Designing a minibinder against a bacterial polyketide cyclase / dehydrase family protein

A tryptophan on one of the target's helices marks this site, with arginines around it and proline-rich, nonpolar loops nearby. The target belongs to the polyketide cyclase / dehydrase and lipid transport family, and the binder was a helical protein of 86 residues. All structures and binding outcomes here came from computational prediction, and none was measured.

Target sequence: MHPGLLGPPPTAALGPAKPAANTALATTRAQEPVRSSTRRSDFVRSVQRLVLPPGRDAAWVAREYMRWLPQALGPILRVETAGERSCIYAWPLAAPLLELTLAPARSSPDRQLLYVTGGSLADIEASARPRLEFRVVAGGETLLAAIHDFAPRLPWPIYILTQARAHLWVMRRFGRHLAQMAGLPAAA

Starting binder: NREEDLKEYAEVLEELGEVLIRNAKKKGVPEKEYKYLLAFVRPIGIAGAPRPKAAIPLVKDWIESLKEMEALEDALAELEDDDDEN

Structure prediction before any mutation:
Amino acid sequence: MHPGLLGPPPTAALGPAKPAANTALATTRAQEPVRSSTRRSDFVRSVQRLVLPPGRDAAWVAREYMRWLPQALGPILRVETAGERSCIYAWPLAAPLLELTLAPARSSPDRQLLYVTGGSLADIEASARPRLEFRVVAGGETLLAAIHDFAPRLPWPIYILTQARAHLWVMRRFGRHLAQMAGLPAAA
Amino acid sequence: NREEDLKEYAEVLEELGEVLIRNAKKKGVPEKEYKYLLAFVRPIGIAGAPRPKAAIPLVKDWIESLKEMEALEDALAELEDDDDEN
């Protein structure tokens, strides 16, 4: 039907210019079909590796991401958080671009799941429980930031060139932020 | 001076659009779909116009990121002269 998305960038080659402790692009087109695999590879999956600051866990990262995002992208984006629900807006638009809802029952200190529950960039009906995940790995020094099972509302070629690349760019900036908090040099 | 900042911001947004369209051409996106790319740029322009001095460096950084991704893709295409079985 149509793809839209927030999306993990699918298979962009390894991300450029990140600090050595920051994320590399890992890309696969994972199959998590909305309804019994009726769609071939329309779902987006993207993973970035970020540095986890010492003494922090995924729960802190999820909160820090939502706090950081409007500060870092404030002239363009705003974020409104109420409880476990965060809505991301482009400043002039009344409808959110994305709505993310933390699932406490599916989350723990080392793993946070935020479901995409709305927003104009998401095709919720075509998606199969689309979600952003923060997960601690590698003995606690590395954080994975992953998007799962997201169906874009934008046509796929447009999604890849716009929304997907914006997500990579945002995650690279967030990775620099986390690396700085860990005492690591900022990447060029 | 706000007027100069708004002019510079407009120029930055034009460059963003040009980079997006250039990459769409490389990927074979039909010209009839370019409207979706420009529709992606317009909210950014509207959102940043009240504070162009803050928005300019942010959008410039994204443009640079897009150019880095483009350069990486170009470099990978040059290495891909074989059939993968090599």
């Amino acid at each position: 039907m149509h793809p839209g998305l927030l999306g993990p960038p699918p298979t962009a080659a390894l991300g450029p210019a990140k600090p050595a402790a920051n994320t590399a692009l890992a890309t696969t087109r994972a199959q998590e079909p909305v309804r019994s695999s009726t769609r071939r590879s329309d779902f987006v999956r993207s993973v970035q590796r970020l540095v986890l600051p010492p003494g922090r866990d995924a729960a802190w990262v999820a909160r820090e991401y939502m706090r950081w995002l409007p500060q870092a992208l404030g002239p363009i984006l705003r974020v409104e958080t109420a409880g476990e629900r965060s809505c991301i807006y482009a400043w002039p638009l009344a409808a959110p671009l994305l709505e993310l809802t933390l699932a406490p029952a599916r989350s723990s200190p080392d793993r946070q799941l935020l479901y995409v529950t709305g927003g104009s960039l998401a095709d919720i009906e075509a998606s199969a429980r689309p979600r952003l995940e923060f997960r601690v790995v590698a003995g606690g020094e590395t954080l994975l930031a992953a998007i799962h099972d997201f169906a874009p509302r934008l046509p796929w070629p447009i999604y890849i060139l716009t929304q997907a690349r914006a997500h990579l760019w945002v995650m690279r900036r967030f990775g620099r932020h986390l690396a700085q908090m860990a005492g690591l040099p900022a990447a060029a | 001076n706000r007027e100069e900042d708004l002019k510079e911001y407009a120029e930055v947004l034009e460059e963003l659009g040009e980079v997006l369209i250039r990459n769409a051409k490389k990927k074979g996106v039909p010209e009839k779909e370019y409207k979706y790319l420009l529709a992606f740029v317009r909210p950014i322009g509207i959102a940043g116009a009240p504070r162009p001095k803050a928005a300019i460096p942010l959008v410039k950084d994204w443009i640079e990121s897009l150019k880095e991704m483009e350069a990486l893709e170009d470099a990978l295409a040059e290495l891909e002269d074989d059939d993968d079985e090599n």

The binder's third helix lay across the target's W169 and R165, while its second reached I158, T162 and the loop carrying W91. Each step mutated the working design, the best so far, and was compared with it.

Step 1 combined L37->F, F40->E and R51->Q. On the target, the leucine had touched I158, the phenylalanine T162 and Q163, and the arginine P75 and, by a hydrogen bond, the G74 backbone. Predicted affinity was far lower. F37 added L161 and T162, but E40 kept only T162, Q51 lost the hydrogen bond, and binder Y36 left P155. Putting a charge in place of a contacting ring may have been costly, though no mutation was isolated.

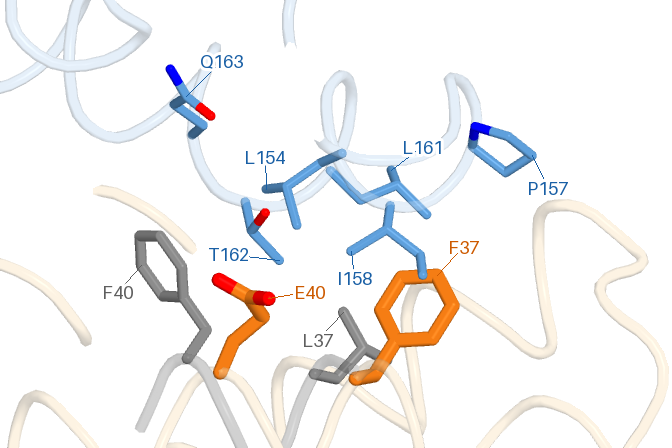
L37->F and F40->E near target I158, L161, T162 and Q163, with old side chains gray, new ones orange and target residues blue. Only one of the repeated predictions is pictured each time, with dashes for its possible hydrogen bonds; the text counts only contacts that most of the models share.

Step 2 made F40->Y, S65->E and M69->F. F40 had rested against target T162 and Q163, S65 against W169, and M69 against R165 and L168. The result was far inferior by the computed score. E65 gained a salt bridge to R172, but the binder shifted and neither new ring held a steady contact. Those losses probably outweighed the ion pair.

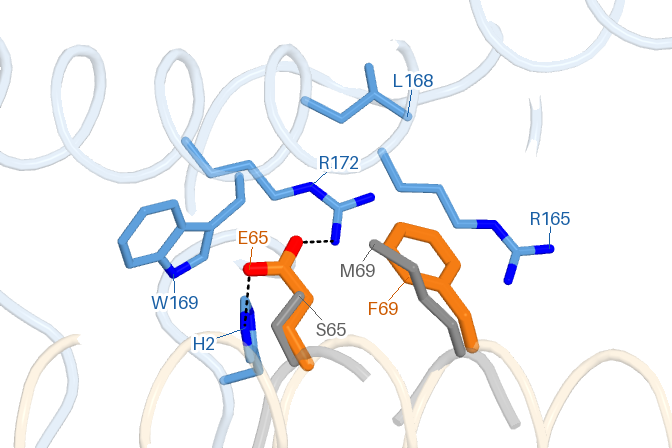
S65->E and M69->F beside target R165, L168, W169 and R172.

Step 3 paired F40->Y with I46->V and L72->A, where the isoleucine had met target P92 and the leucine A13. Predicted affinity came out lower. The binder moved again, leaving Y40 grazing L93, V46 grazing W91 and A72 without a steady partner. Both tyrosine variants had lost position 40's contact with T162, which casts suspicion on the added hydroxyl without proving it responsible.

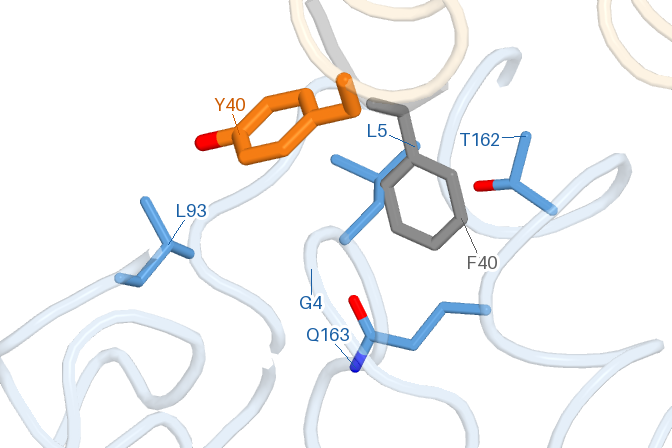
F40->Y with target L93, T162 and Q163.

Step 4 was W62->F, in the third helix, where the binder's tryptophan had lain against target A166 and W169. Predicted affinity was higher, and this became the working design. F62 kept both contacts and added R165. Elsewhere, binder E33 reached I158 and R51 lost its bond to G74. The smaller ring probably fitted more easily against the target helix.

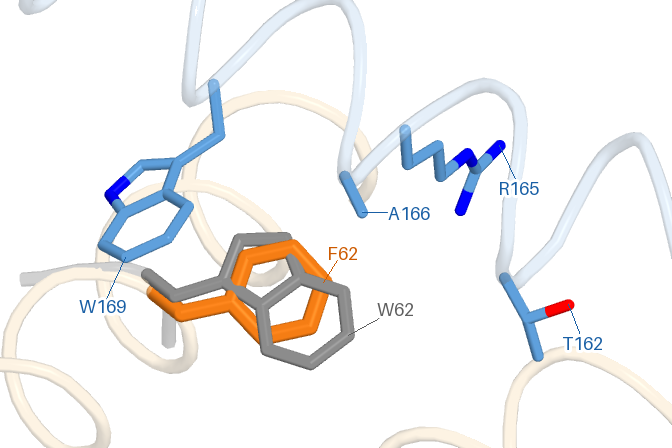
W62->F among target T162, R165, A166 and W169.

Step 5, N23->Q, lengthened a first-helix residue that now only brushed target L161 and R165. Predicted affinity was about the same, and N23 stayed. The glutamine hydrogen-bonded to R165, but binder F62 lost contact with that arginine, so the effects may have cancelled.

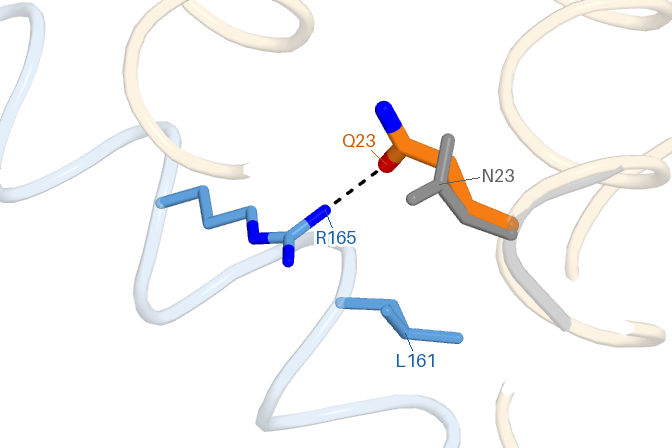
N23->Q near target L161 and R165.

Step 6 brought together P43->T, P50->H and S65->F. P43 had touched target W91 and P92, the loop residue P50 had touched P75 and W91, and S65 was only skimming W169. This design was superior by the computed score, and all three mutations were carried forward. The binder shifted, and T43 made no steady contact. H50 kept W91 and hydrogen-bonded to the P75 backbone, while F65 covered L168, W169 and R172. A ring can bury much more of that patch than serine, making F65 a plausible contributor, although it was never tested alone.

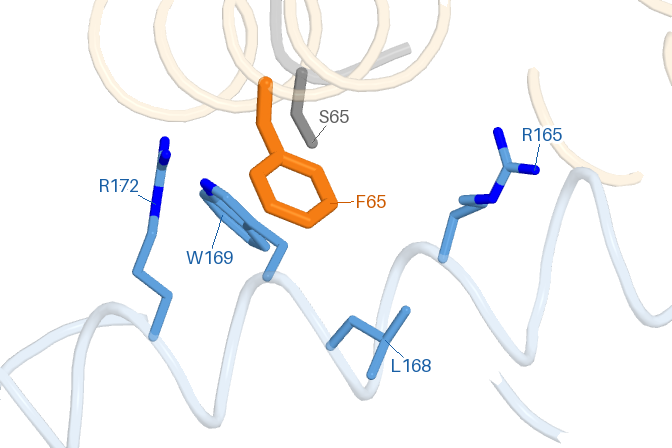
S65->F with target R165, L168, W169 and R172.

Step 7 tried F40->M, replacing a ring that by then touched only target T162. Predicted affinity hardly moved, and the mutation was not kept. Methionine held the same contact, suggesting that a flexible nonpolar chain could do this job too.

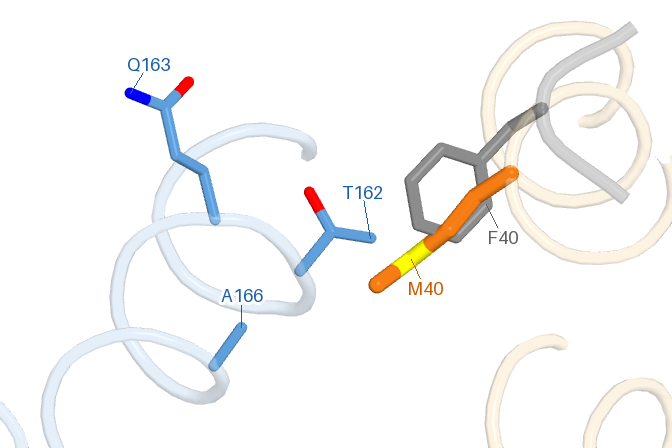
F40->M beside target T162, Q163 and A166.

Step 8 introduced A47->W in the second helix, where alanine sat against target I76 and A90. The working design was superior by the computed score. Tryptophan retained I76 but lost A90, probably because the indole was too large for the space the methyl group had occupied.

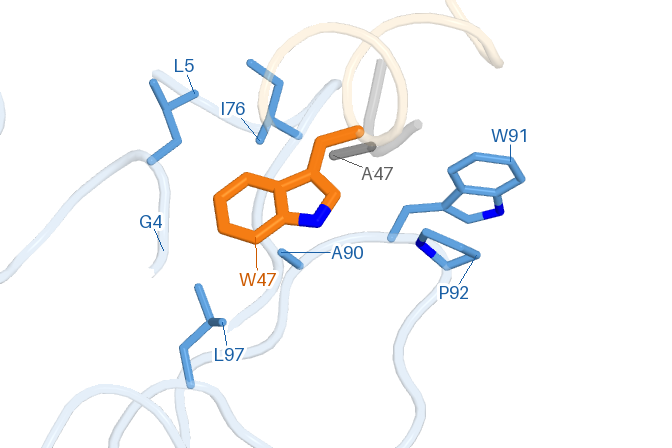
A47->W near target I76, A90, W91 and P92.

Step 9 reversed a charge with K27->E. The lysine had leaned on target L161, close to the like charge of R165. Predicted affinity was essentially unchanged, so K27 remained. Glutamate removed the repulsion but formed no salt bridge and scarcely reached L161, perhaps trading one small benefit for another.

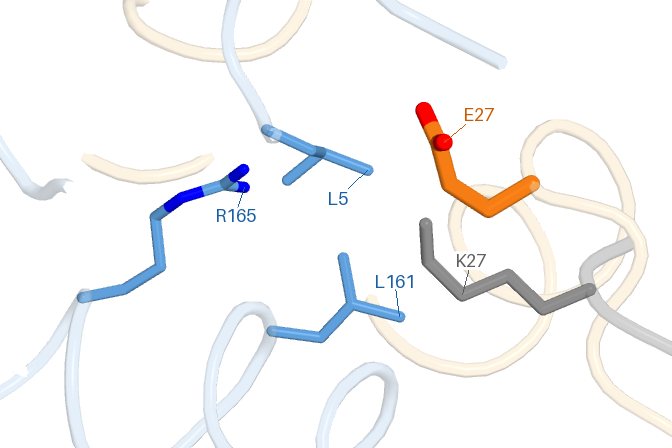
K27->E with target L161 and R165.

Step 10, E68->Q, neutralized the binder's salt-bridge partner for target R172. The two designs were level by the computed score, and E68 was retained. Glutamine hydrogen-bonded to the same arginine, so a polar partner appeared sufficient.

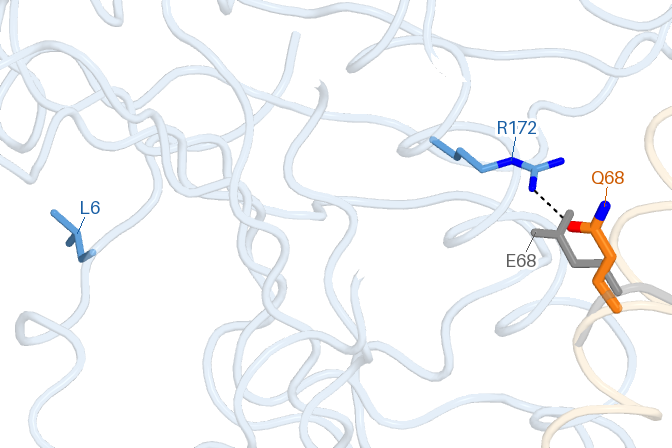
E68->Q beside target R172.

Step 11 made H50->R, at the histidine that touched target W91 and bonded to the P75 backbone. Predicted affinity stayed about level, and the working design stood. Arginine kept W91 without the hydrogen bond, which suggests that this bond explained little of the gain in step 6.

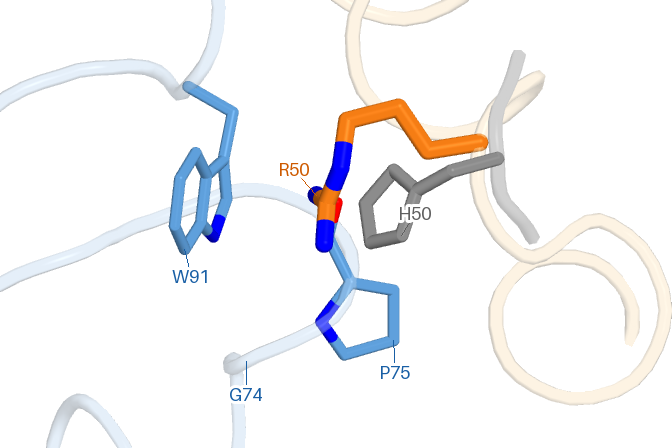
H50->R near target G74, P75 and W91.

Step 12 combined E33->Q, H50->F and E73->S. E33 had lain against target P155 and I158, H50 had engaged P75 and W91, and E73 had bridged to R165 while sitting near the like-charged E32. No real change in predicted affinity followed, and none was adopted. Q33 kept its contacts, F50 and S73 had no steady ones, and binder V29 settled against P157. Losing attraction and repulsion together at position 73 may have evened out.

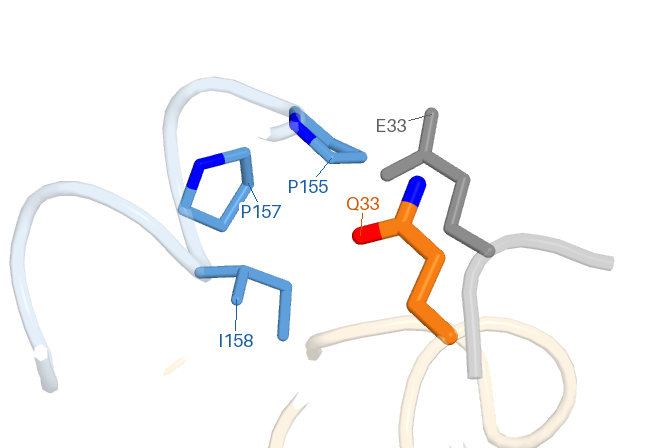
E33->Q with target P155, P157 and I158.

Step 13 enlarged a loop residue with V29->I, where valine only just reached target P157, I158 and L161. Predicted affinity was much the same, and valine stayed. Isoleucine made firmer contact with all three, so the contacts do not explain the flat result.

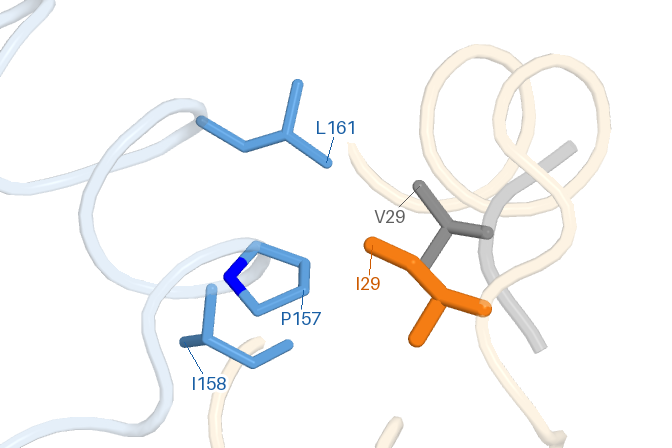
V29->I beside target P157, I158 and L161.

Step 14 made E68->Q, M69->K and E73->Q along the third helix. The glutamates had paired with target R172 and R165 respectively, and the methionine had touched E32 and R165. The variant was comparable by the computed score and was set aside. Q68 hydrogen-bonded to R172, K69 bridged to E32 while still lying against R165, and Q73 lost contact. These polar pairings seemed largely interchangeable.

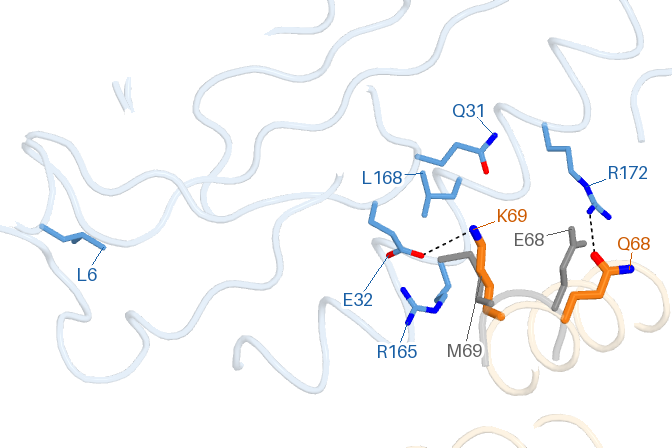
M69->K and E68->Q near target E32, R165, L168 and R172.

Step 15 tried M69->R alone, at the same methionine between target E32 and R165. Predicted affinity again held steady, and M69 remained. Arginine lost E32 but stayed against R165 despite their like charges, perhaps because its long chain preserved the packing.

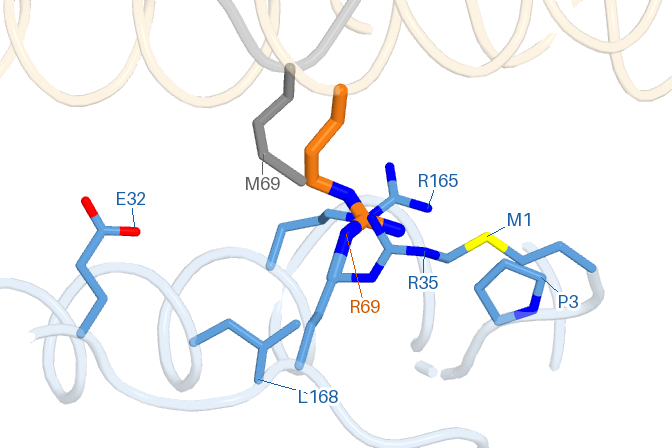
M69->R with target E32, R165 and L168.

The best design overall was the one from step 6, carrying P43->T, P50->H, W62->F and S65->F. Its predicted affinity was far higher than the starting binder's, and its interface was modelled with confidence.

Final binder: NREEDLKEYAEVLEELGEVLIRNAKKKGVPEKEYKYLLAFVRTIGIAGAHRPKAAIPLVKDFIEFLKEMEALEDALAELEDDDDEN

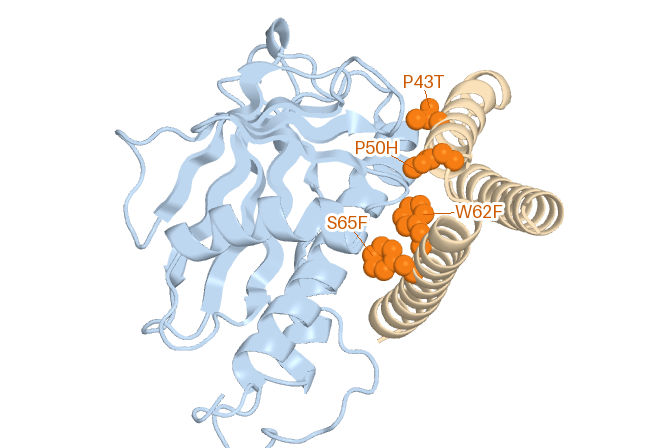
The whole final complex, with the target pale blue, the binder pale orange and side chains that differ from the start as orange spheres.

The predictions favored nonpolar coverage around target W169, supplied by binder L58, F62 and F65. Phenylalanine over tryptophan at position 62 was the one improvement traced to a single mutation. Binder D61 also bonded to W169 and R173, A54 and A55 met P75, and Y36 and L37 covered I158, but none of these was varied alone.

Against target T162, the predictions favored phenylalanine or methionine at binder position 40, and against I76 and A90, a small residue at 47. Position 68 accepted an acid or an amide, 69 accepted long flexible chains, and 50 was permissive. Tryptophan at 47 is best avoided. Tyrosine or glutamate at 40, and phenylalanine at 69, deserve caution, although they appeared only in combinations. Adjusting charges around the target's arginines brought no predicted gain, so close fit against its helix looks the more useful priority.